The target is the ribosome maturation factor RimM from Terriglobia, possibly just one domain of it: MPEPGWIVLAQVERSRGRRGEVLARNYTAGPQRFQGLTVTLFPGQVERRVESAWDHDGRLVLKLEGVDSISAAEQLRGCEVCVPKQARIPAGEGEYFYSDLVGFELTDFESGEQIGVVDGWSETGGPVLLEAGEVLVPFAASIIRDIDAAARRIRVTLPEGLRELNQ

The starting binder is a nanobody of 115 residues: EVQLVESGGGLVQTGDSLRLSCAASGSISSSDEMAWFRQAPGKQRELVARVLSPIMKLYADFAKVRFTISRDTAKQTVYLQMSSLRPEDTAVYYCAVRKDGREYWGQGTQVTVSS

This is the structural model for those sequences.
Amino acid sequence: MPEPGWIVLAQVERSRGRRGEVLARNYTAGPQRFQGLTVTLFPGQVERRVESAWDHDGRLVLKLEGVDSISAAEQLRGCEVCVPKQARIPAGEGEYFYSDLVGFELTDFESGEQIGVVDGWSETGGPVLLEAGEVLVPFAASIIRDIDAAARRIRVTLPEGLRELNQ
Amino acid sequence: EVQLVESGGGLVQTGDSLRLSCAASGSISSSDEMAWFRQAPGKQRELVARVLSPIMKLYADFAKVRFTISRDTAKQTVYLQMSSLRPEDTAVYYCAVRKDGREYWGQGTQVTVSS
């Protein structure tokens, strides 16, 4: 069993196929959480990159780098597939995690003017607020126009007066 | 006016999965925000996940791996799928809707995860 500080994403049940794929119980929201992820297998604390992951009839199939035969895959039976608690986890289309937004540039959607860089968030009471220095931007559908994860940019439309209230 | 009824809570074992449902009565649209919050004994209420638009979801960091929020707009229902539950997930889970600047809350459903 992994120590505190690890998150269990899946548990290997058996080998699947001649290429060394494994069938696993999935503890995550879906196979998209595994794409390109480097995981740590317990017991043994062995690191492996996930080459591919997909759903087969409600079960997770993983192809792990370096696990290329039925024999190698069978050695993983019962292993837990884990990441460190602080690991960045792949999000699906349209899904966002608060901590992953830290460092994103906030810009005005219409003008392109930089408003700030996200350095935190507030969850107390009303809507979630992105924090960028002294600026507070509600993370709400009426304000967030676009999130470009590759460019690490969030484009927003602030209601008239909202920027002044933050100053 | 919106009324919210949560269901699906209960007592489960560590490692179990649980699906919470929240049905809204009254008029809500696909652009109204729906969310799940939780409050453990002696702790402040915290966001679990929020659906902000038809295609935009936001998760708290503790939920990012194990929990999934989804919405069925036709049924005016929001779901929280919780996997690999742990004792620290024990809390009252509340559904919320934000419509026209107002927040509406359900009465909550208890989730208890035993070791």

Let's look at the site, numbering each chain sequentially rather than by an antibody scheme. The binder's CDR2 runs alongside a target strand carrying Glu95, Tyr96 and Phe97, and pairs with it through backbone hydrogen bonds. Nearby on the target are the helical Tyr98 and loops bearing Pro127, Val128, Phe139 and Ala140. The binder's framework also takes part, reaching target Tyr27 through Ala29.

Every structure and every effect on binding here is computed, and none has been measured. We compare each trial with the baseline, meaning the best design so far.

## Trial 1: M56L

In complex with the target, the M56L variant is predicted to be affinity-neutral. Binder Met56, in CDR2, rests against target Tyr96 and Ile144, and leucine does the same. Elsewhere, binder Lys57 gains a salt bridge to target Glu95, while binder Val65 loses touch with target Thr28. One hydrophobic side chain apparently stands in for another, and we keep methionine.

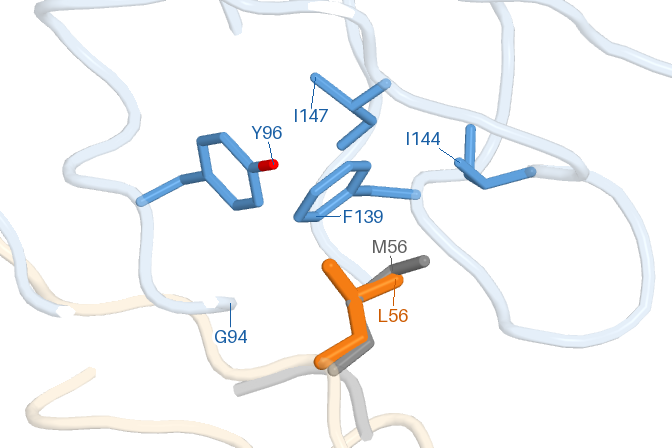
M56L near target Tyr96 and Ile144, with the old side chain in gray, the new one in orange and target residues in blue. These views use one predicted model apiece and draw its polar contacts as dashes; a bond that most other predictions lack is treated as absent in the text.

## Trial 2: R98I

For the binder carrying R98I, predicted association with the target is disfavored relative to the baseline. Binder Arg98, in CDR3, lies against target Pro127. With isoleucine there is no reliable pose to inspect. Perhaps the long, flexible arginine reaches the proline ring where a short, branched side chain cannot. Arginine stays.

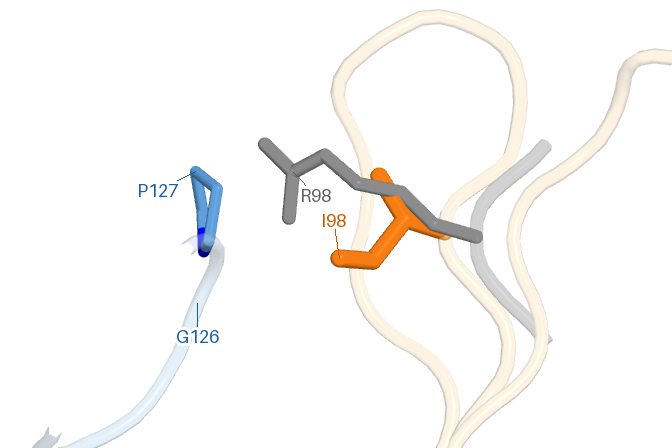
R98I with target Gly126 and Pro127.

## Trial 3: L58K

The predicted effect of L58K is that binding gets weaker. Binder Leu58, in CDR2, nestles among target Tyr96, Tyr98, Val128 and Phe139. The lysine variant cannot be placed with confidence, but that greasy, largely aromatic patch suggests a reason: it offers little to compensate a charge taken out of water.

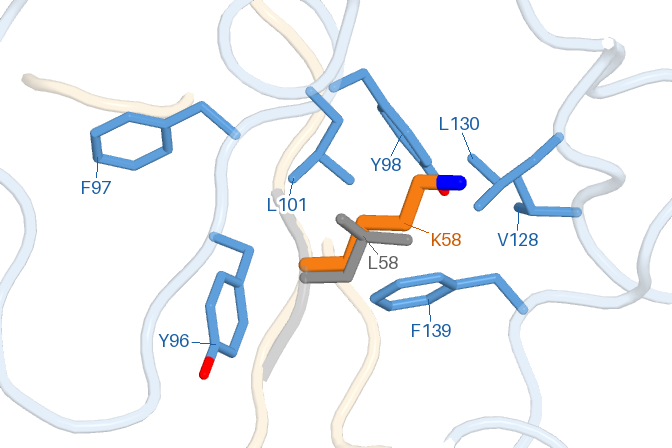
L58K laid onto the earlier design's pose, among target Tyr96, Tyr98, Val128 and Phe139.

## Trial 4: L58Q

L58Q is a probable impairment, by prediction. Again the pose is uncertain. Glutamine is uncharged, so charge cannot be the whole story at binder position 58. Its amide needs hydrogen-bond partners, which the hydrophobic surface around leucine presumably supplies poorly.

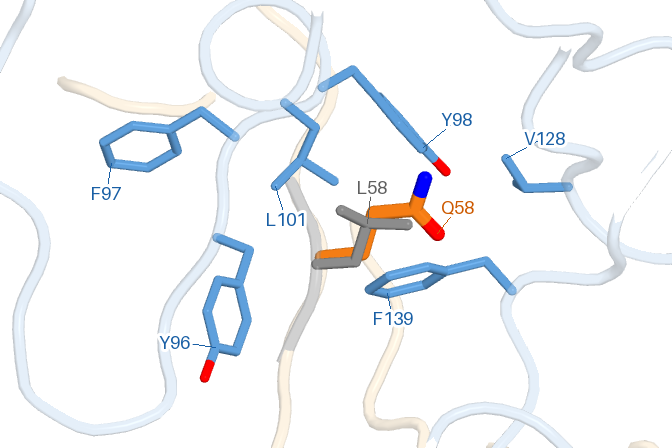
L58Q laid onto the earlier design's pose, with target Tyr96, Tyr98, Val128 and Phe139.

## Trial 5: L58E

L58E is expected to render the binder less potent at binding the target. No dependable pose emerges here either. Positive, neutral polar and negative side chains have all fallen short of binder Leu58, which points to the value of its nonpolar packing. The starting design remains our baseline.

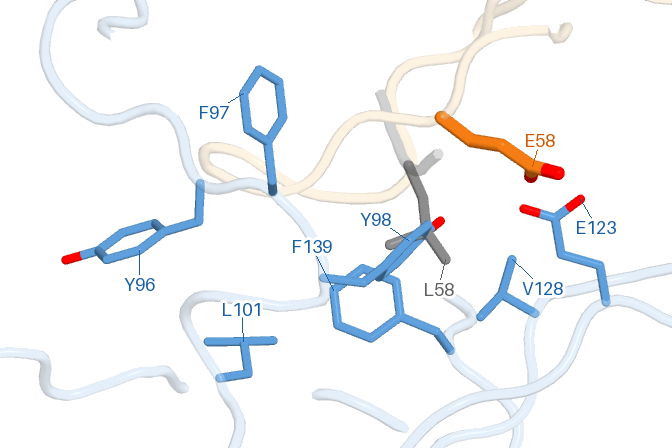
L58E with target Tyr96, Tyr98, Glu123, Val128 and Phe139.

## Trial 6: K57V

As a variant of the baseline, K57V is predicted to bind about equally well. Binder Lys57, in CDR2, hydrogen-bonds to target Gly94 and Tyr96, backbone to backbone. Valine could in principle do that too, but its pose is too uncertain to confirm it, so read this tie cautiously. We keep lysine.

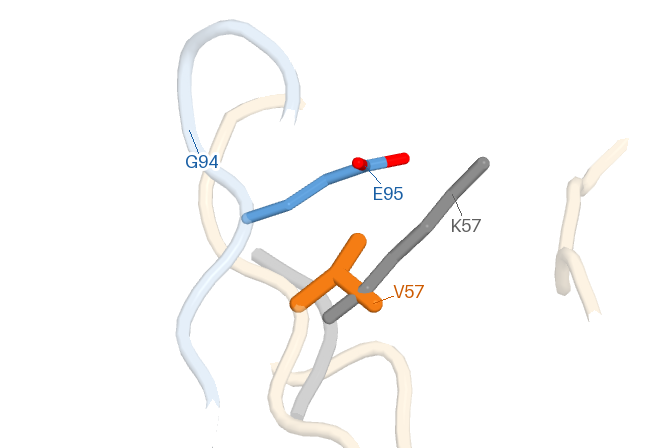
K57V beside target Gly94 and Glu95.

## Trial 7: E33A

In the modelled complex, E33A is an affinity-enhancing substitution. Binder Glu33, in CDR1, leans on target Ala140, whereas alanine makes no consistent contact. Meanwhile, binder Met56 picks up target Ile147, binder Lys57 forms a salt bridge with target Glu95, and binder Val65 leaves target Ile89.

Why would giving up a contact help? Possibly glutamate fits awkwardly here, holding its charge near the target without a hydrogen bond in return. E33A joins the baseline.

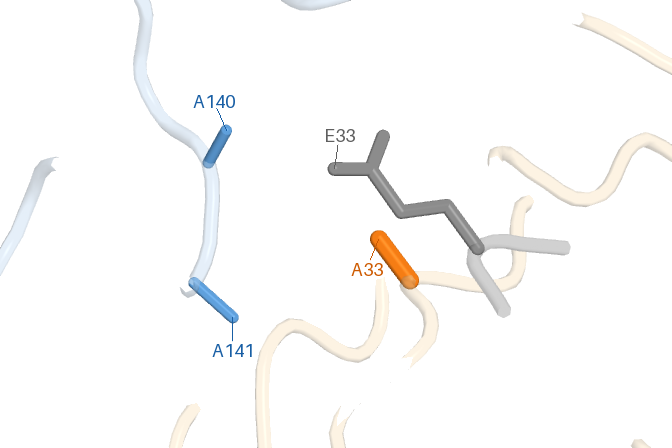
E33A next to target Ala140 and Ala141.

## Trial 8: Y59L

With Y59L, predicted association is favored over the baseline. Binder Tyr59, in CDR2, sits against target Glu95 and Phe97 while its backbone pairs with target Tyr96 and Tyr98. Leucine preserves all of this.

The differences lie elsewhere. Binder Val65 regains target Ile89, and binder Thr68 meets target Ala29 and hydrogen-bonds to target Glu95, although the Ile147 contact and salt bridge from the previous trial disappear. A smaller side chain may let the neighboring framework settle closer. We carry Y59L forward.

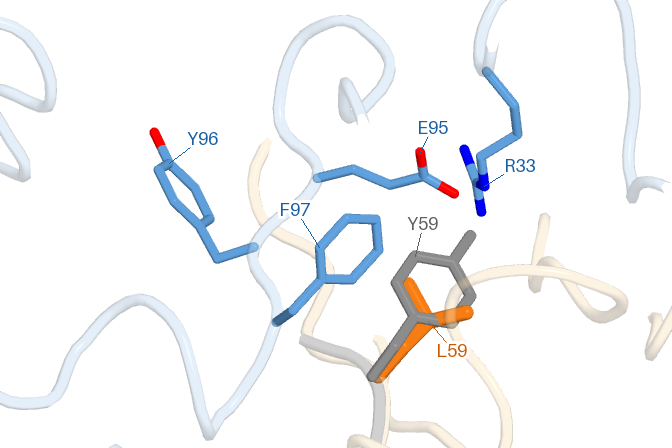
Y59L with target Arg33, Glu95, Tyr96 and Phe97.

## Trial 9: L59F

The computed effect of L59F is that binding gets much weaker. Phenylalanine still touches target Phe97, but loses leucine's contact with target Glu95 and the backbone bonds to target Tyr96 and Tyr98. Binder Ala60 also leaves target Tyr98, and binder Ser83 loses its hydrogen bond to the backbone of target Thr28.

The rigid ring seems to disturb the strand pairing. Yet tyrosine kept that pairing, so bulk alone is an incomplete explanation. Leucine stays.

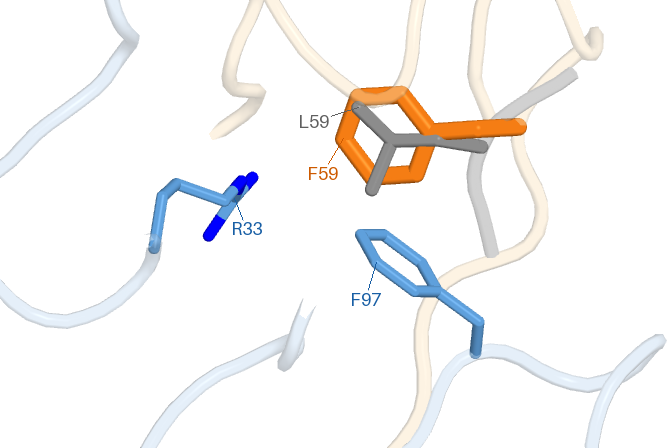
L59F with target Arg33 and Phe97, the old binder laid onto the new pose.

## Trial 10: A33D

A33D comes out of the prediction as a probable improvement. Where binder Ala33 has no lasting contact, aspartate touches target Ala141 and hydrogen-bonds to its backbone. Binder Leu52 also gains target Ala140, while binder Leu47 gains target Val128 and a backbone hydrogen bond to target Glu123.

Remember that we began with glutamate here. Aspartate has the same charge but is one methylene shorter, which plausibly puts its carboxylate at the right distance from the target backbone. A33D enters the baseline.

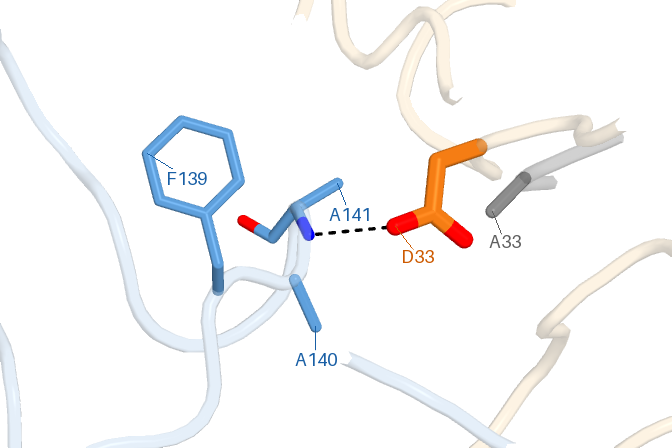
A33D beside target Phe139, Ala140 and Ala141.

## Trial 11: L58E

On this updated baseline, L58E is predicted to make the binder far less potent. Binder Leu58 here contacts target Tyr96, Tyr98 and Phe139, and the glutamate variant again has no trustworthy pose. The gains at binder positions 33 and 59 evidently do not make room for a charge in this patch.

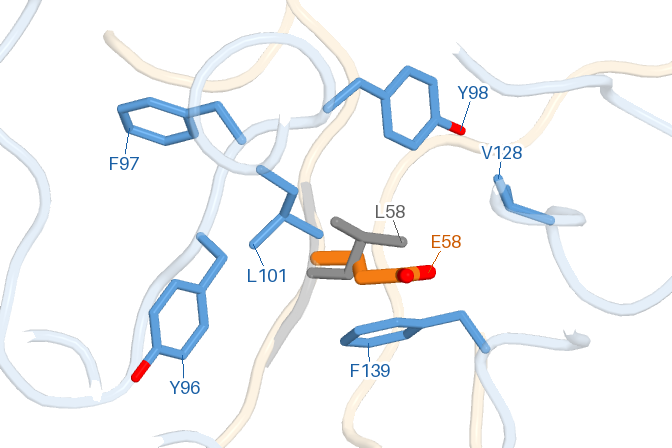
L58E laid onto the earlier design's pose, near target Tyr96, Tyr98 and Phe139.

## Trial 12: L59V

The L59V variant is expected to be as effective a binder as the baseline. Valine keeps the contacts with target Glu95 and Phe97 and the backbone bond to target Tyr96, though the bond to target Tyr98 drops out. Either aliphatic side chain seems to suit this spot, and we stay with leucine.

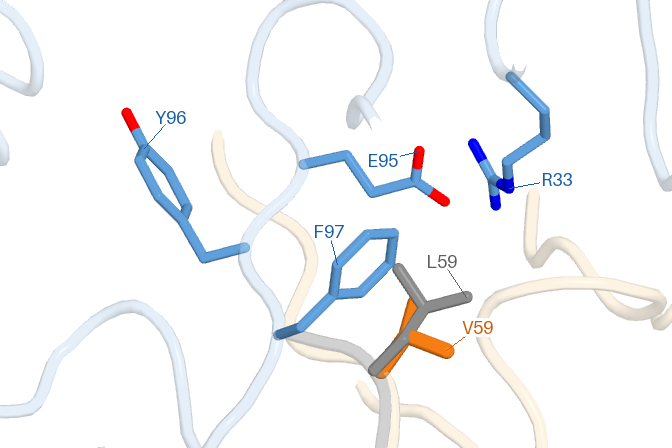
L59V with target Arg33, Glu95, Tyr96 and Phe97.

## Trial 13: I55Q

For the complex, I55Q is computed to enhance affinity. Binder Ile55, in CDR2, only grazes target Gly94, and glutamine just brushes target Gly94 and Tyr96. Next door, binder Met56 gains contacts with target Arg145 and Asp146.

Glutamine's own contacts do not explain the gain. A polar side chain may suit this peripheral position, or it may let the loop shift in methionine's favor. We adopt I55Q.

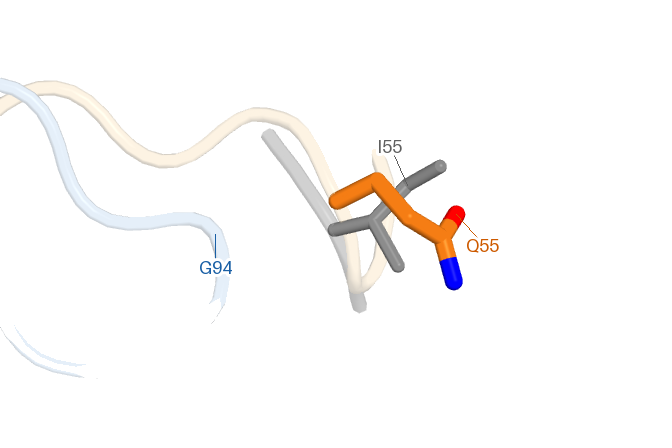
I55Q near target Gly94.

## Trial 14: D33K

For the binder carrying D33K, modelled association is strongly disfavored relative to the baseline. Binder Asp33 lies against target Ala140 and Ala141 and bonds to the latter's backbone, whereas lysine hardly reaches target Ala140. Binder Met56 gains target Tyr96, but binder Phe37 loses target Gly125 and Gly126, and binder Arg50 loses target Pro127.

Lysine cannot accept a hydrogen bond as aspartate does, and its length may unsettle the surrounding interface. Aspartate stays.

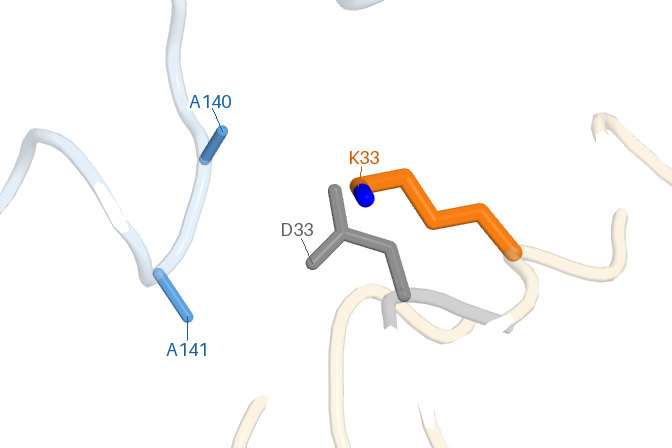
D33K beside target Ala140 and Ala141.

## Trial 15: M56Q

The predicted effect of M56Q is that binding gets neither stronger nor weaker. Binder Met56 now rests on target Arg145, Asp146 and Ile147. Glutamine only skims these, along with target Gly94 and Ile144. Since looser contact costs nothing evident, this packing probably contributes little, which also makes it a doubtful explanation for the I55Q gain. We retain methionine.

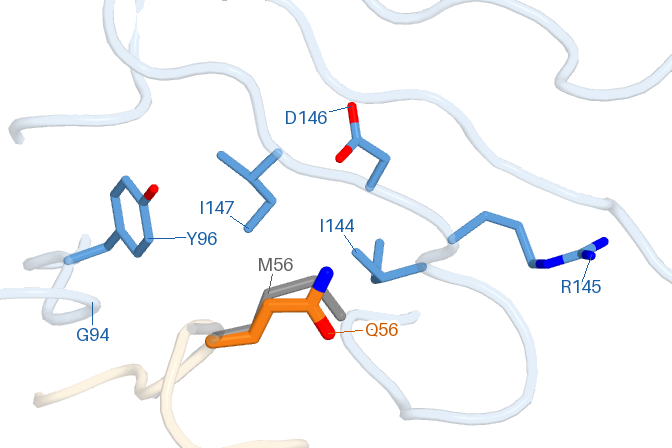
M56Q with target Gly94, Tyr96, Ile144, Arg145, Asp146 and Ile147.

## Trial 16: L58D

For L58D, the prediction is a large impairment. Binder Leu58 is surrounded by target Tyr96, Tyr98, Val128 and Phe139, and with aspartate the complex has no well-defined pose. The residue that suits a backbone contact at binder position 33 would here put a charge against hydrocarbon. We keep leucine.

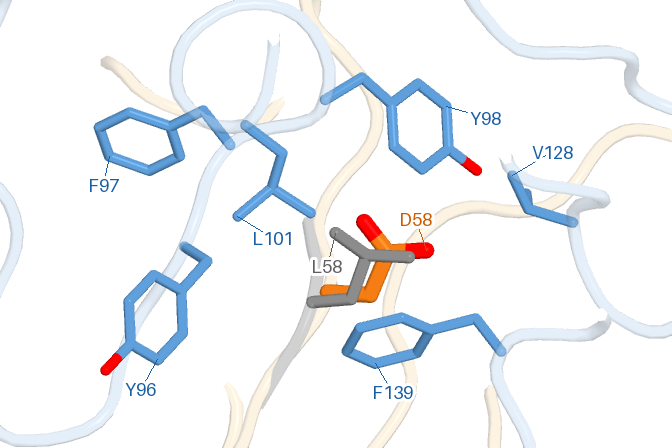
L58D laid onto the earlier design's pose, among target Tyr96, Tyr98, Val128 and Phe139.

## Trial 17: S31T

S31T is predicted to leave the binder neither more nor less potent. Binder Ser31, in CDR1, makes only glancing contact with target Ala141, as does threonine. The extra methyl group apparently finds nothing to do, and the baseline is unchanged.

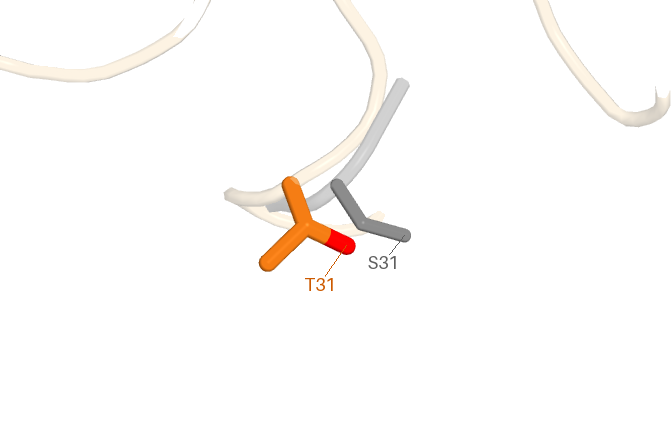
S31T, with no target residue close enough to be drawn.

## Trial 18: S31M

As a variant of the baseline, S31M is an equally effective binder by computation. Even the longer methionine, like serine, merely brushes target Ala141, and binder Arg50 loses its contact with target Pro127. Position 31 appears to lie at the fringe of the interface, so serine stays.

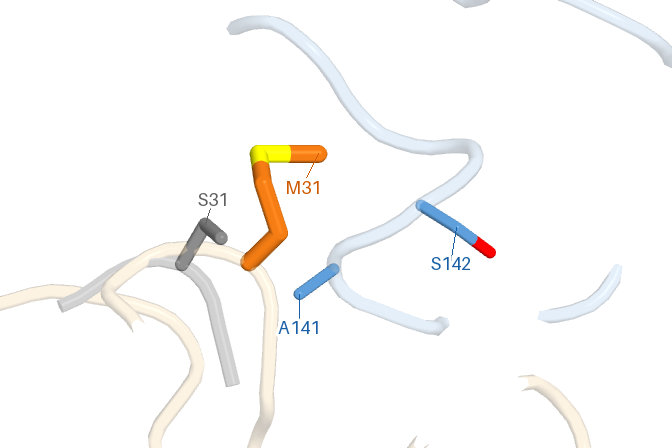
S31M near target Ala141 and Ser142.

## The resulting design

The best design overall is the one from trial 13: EVQLVESGGGLVQTGDSLRLSCAASGSISSSDDMAWFRQAPGKQRELVARVLSPQMKLLADFAKVRFTISRDTAKQTVYLQMSSLRPEDTAVYYCAVRKDGREYWGQGTQVTVSS

It differs from the start by E33D, reached by way of alanine, together with I55Q and Y59L. Its interface is modelled with confidence, and it is predicted to bind far better than the starting nanobody.

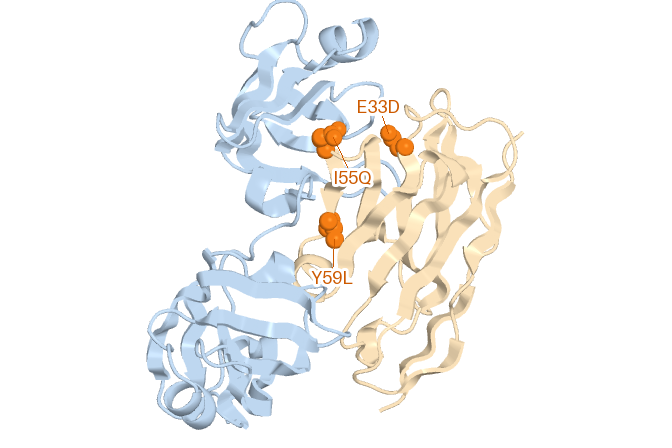
The whole final complex, with the target in pale blue, the binder in pale orange and the side chains that differ from the start as orange spheres.

So what does this target want? The predictions favor a CDR2 whose residues 57 and 59 pair with the target backbone from Gly94 to Tyr98. Between them, they favor the hydrophobic Leu58 against target Tyr96, Tyr98, Val128 and Phe139. At binder position 59 they prefer an aliphatic side chain, leucine or valine, and at 33 a short hydrogen-bond acceptor, aspartate, for the backbone of target Ala141.

They also favor glutamine over isoleucine at binder position 55, and arginine over isoleucine at 98, beside target Pro127. Binder positions 31 and 56 tolerate the alternatives tried, as may 57. The framework makes broad contact too, notably through binder Asp61, Lys64 and Val65, but its contribution is untested.

What the predictions argue against is a polar or charged side chain at binder position 58, an aromatic ring at 59, especially phenylalanine, and a long charged side chain at 33, above all lysine.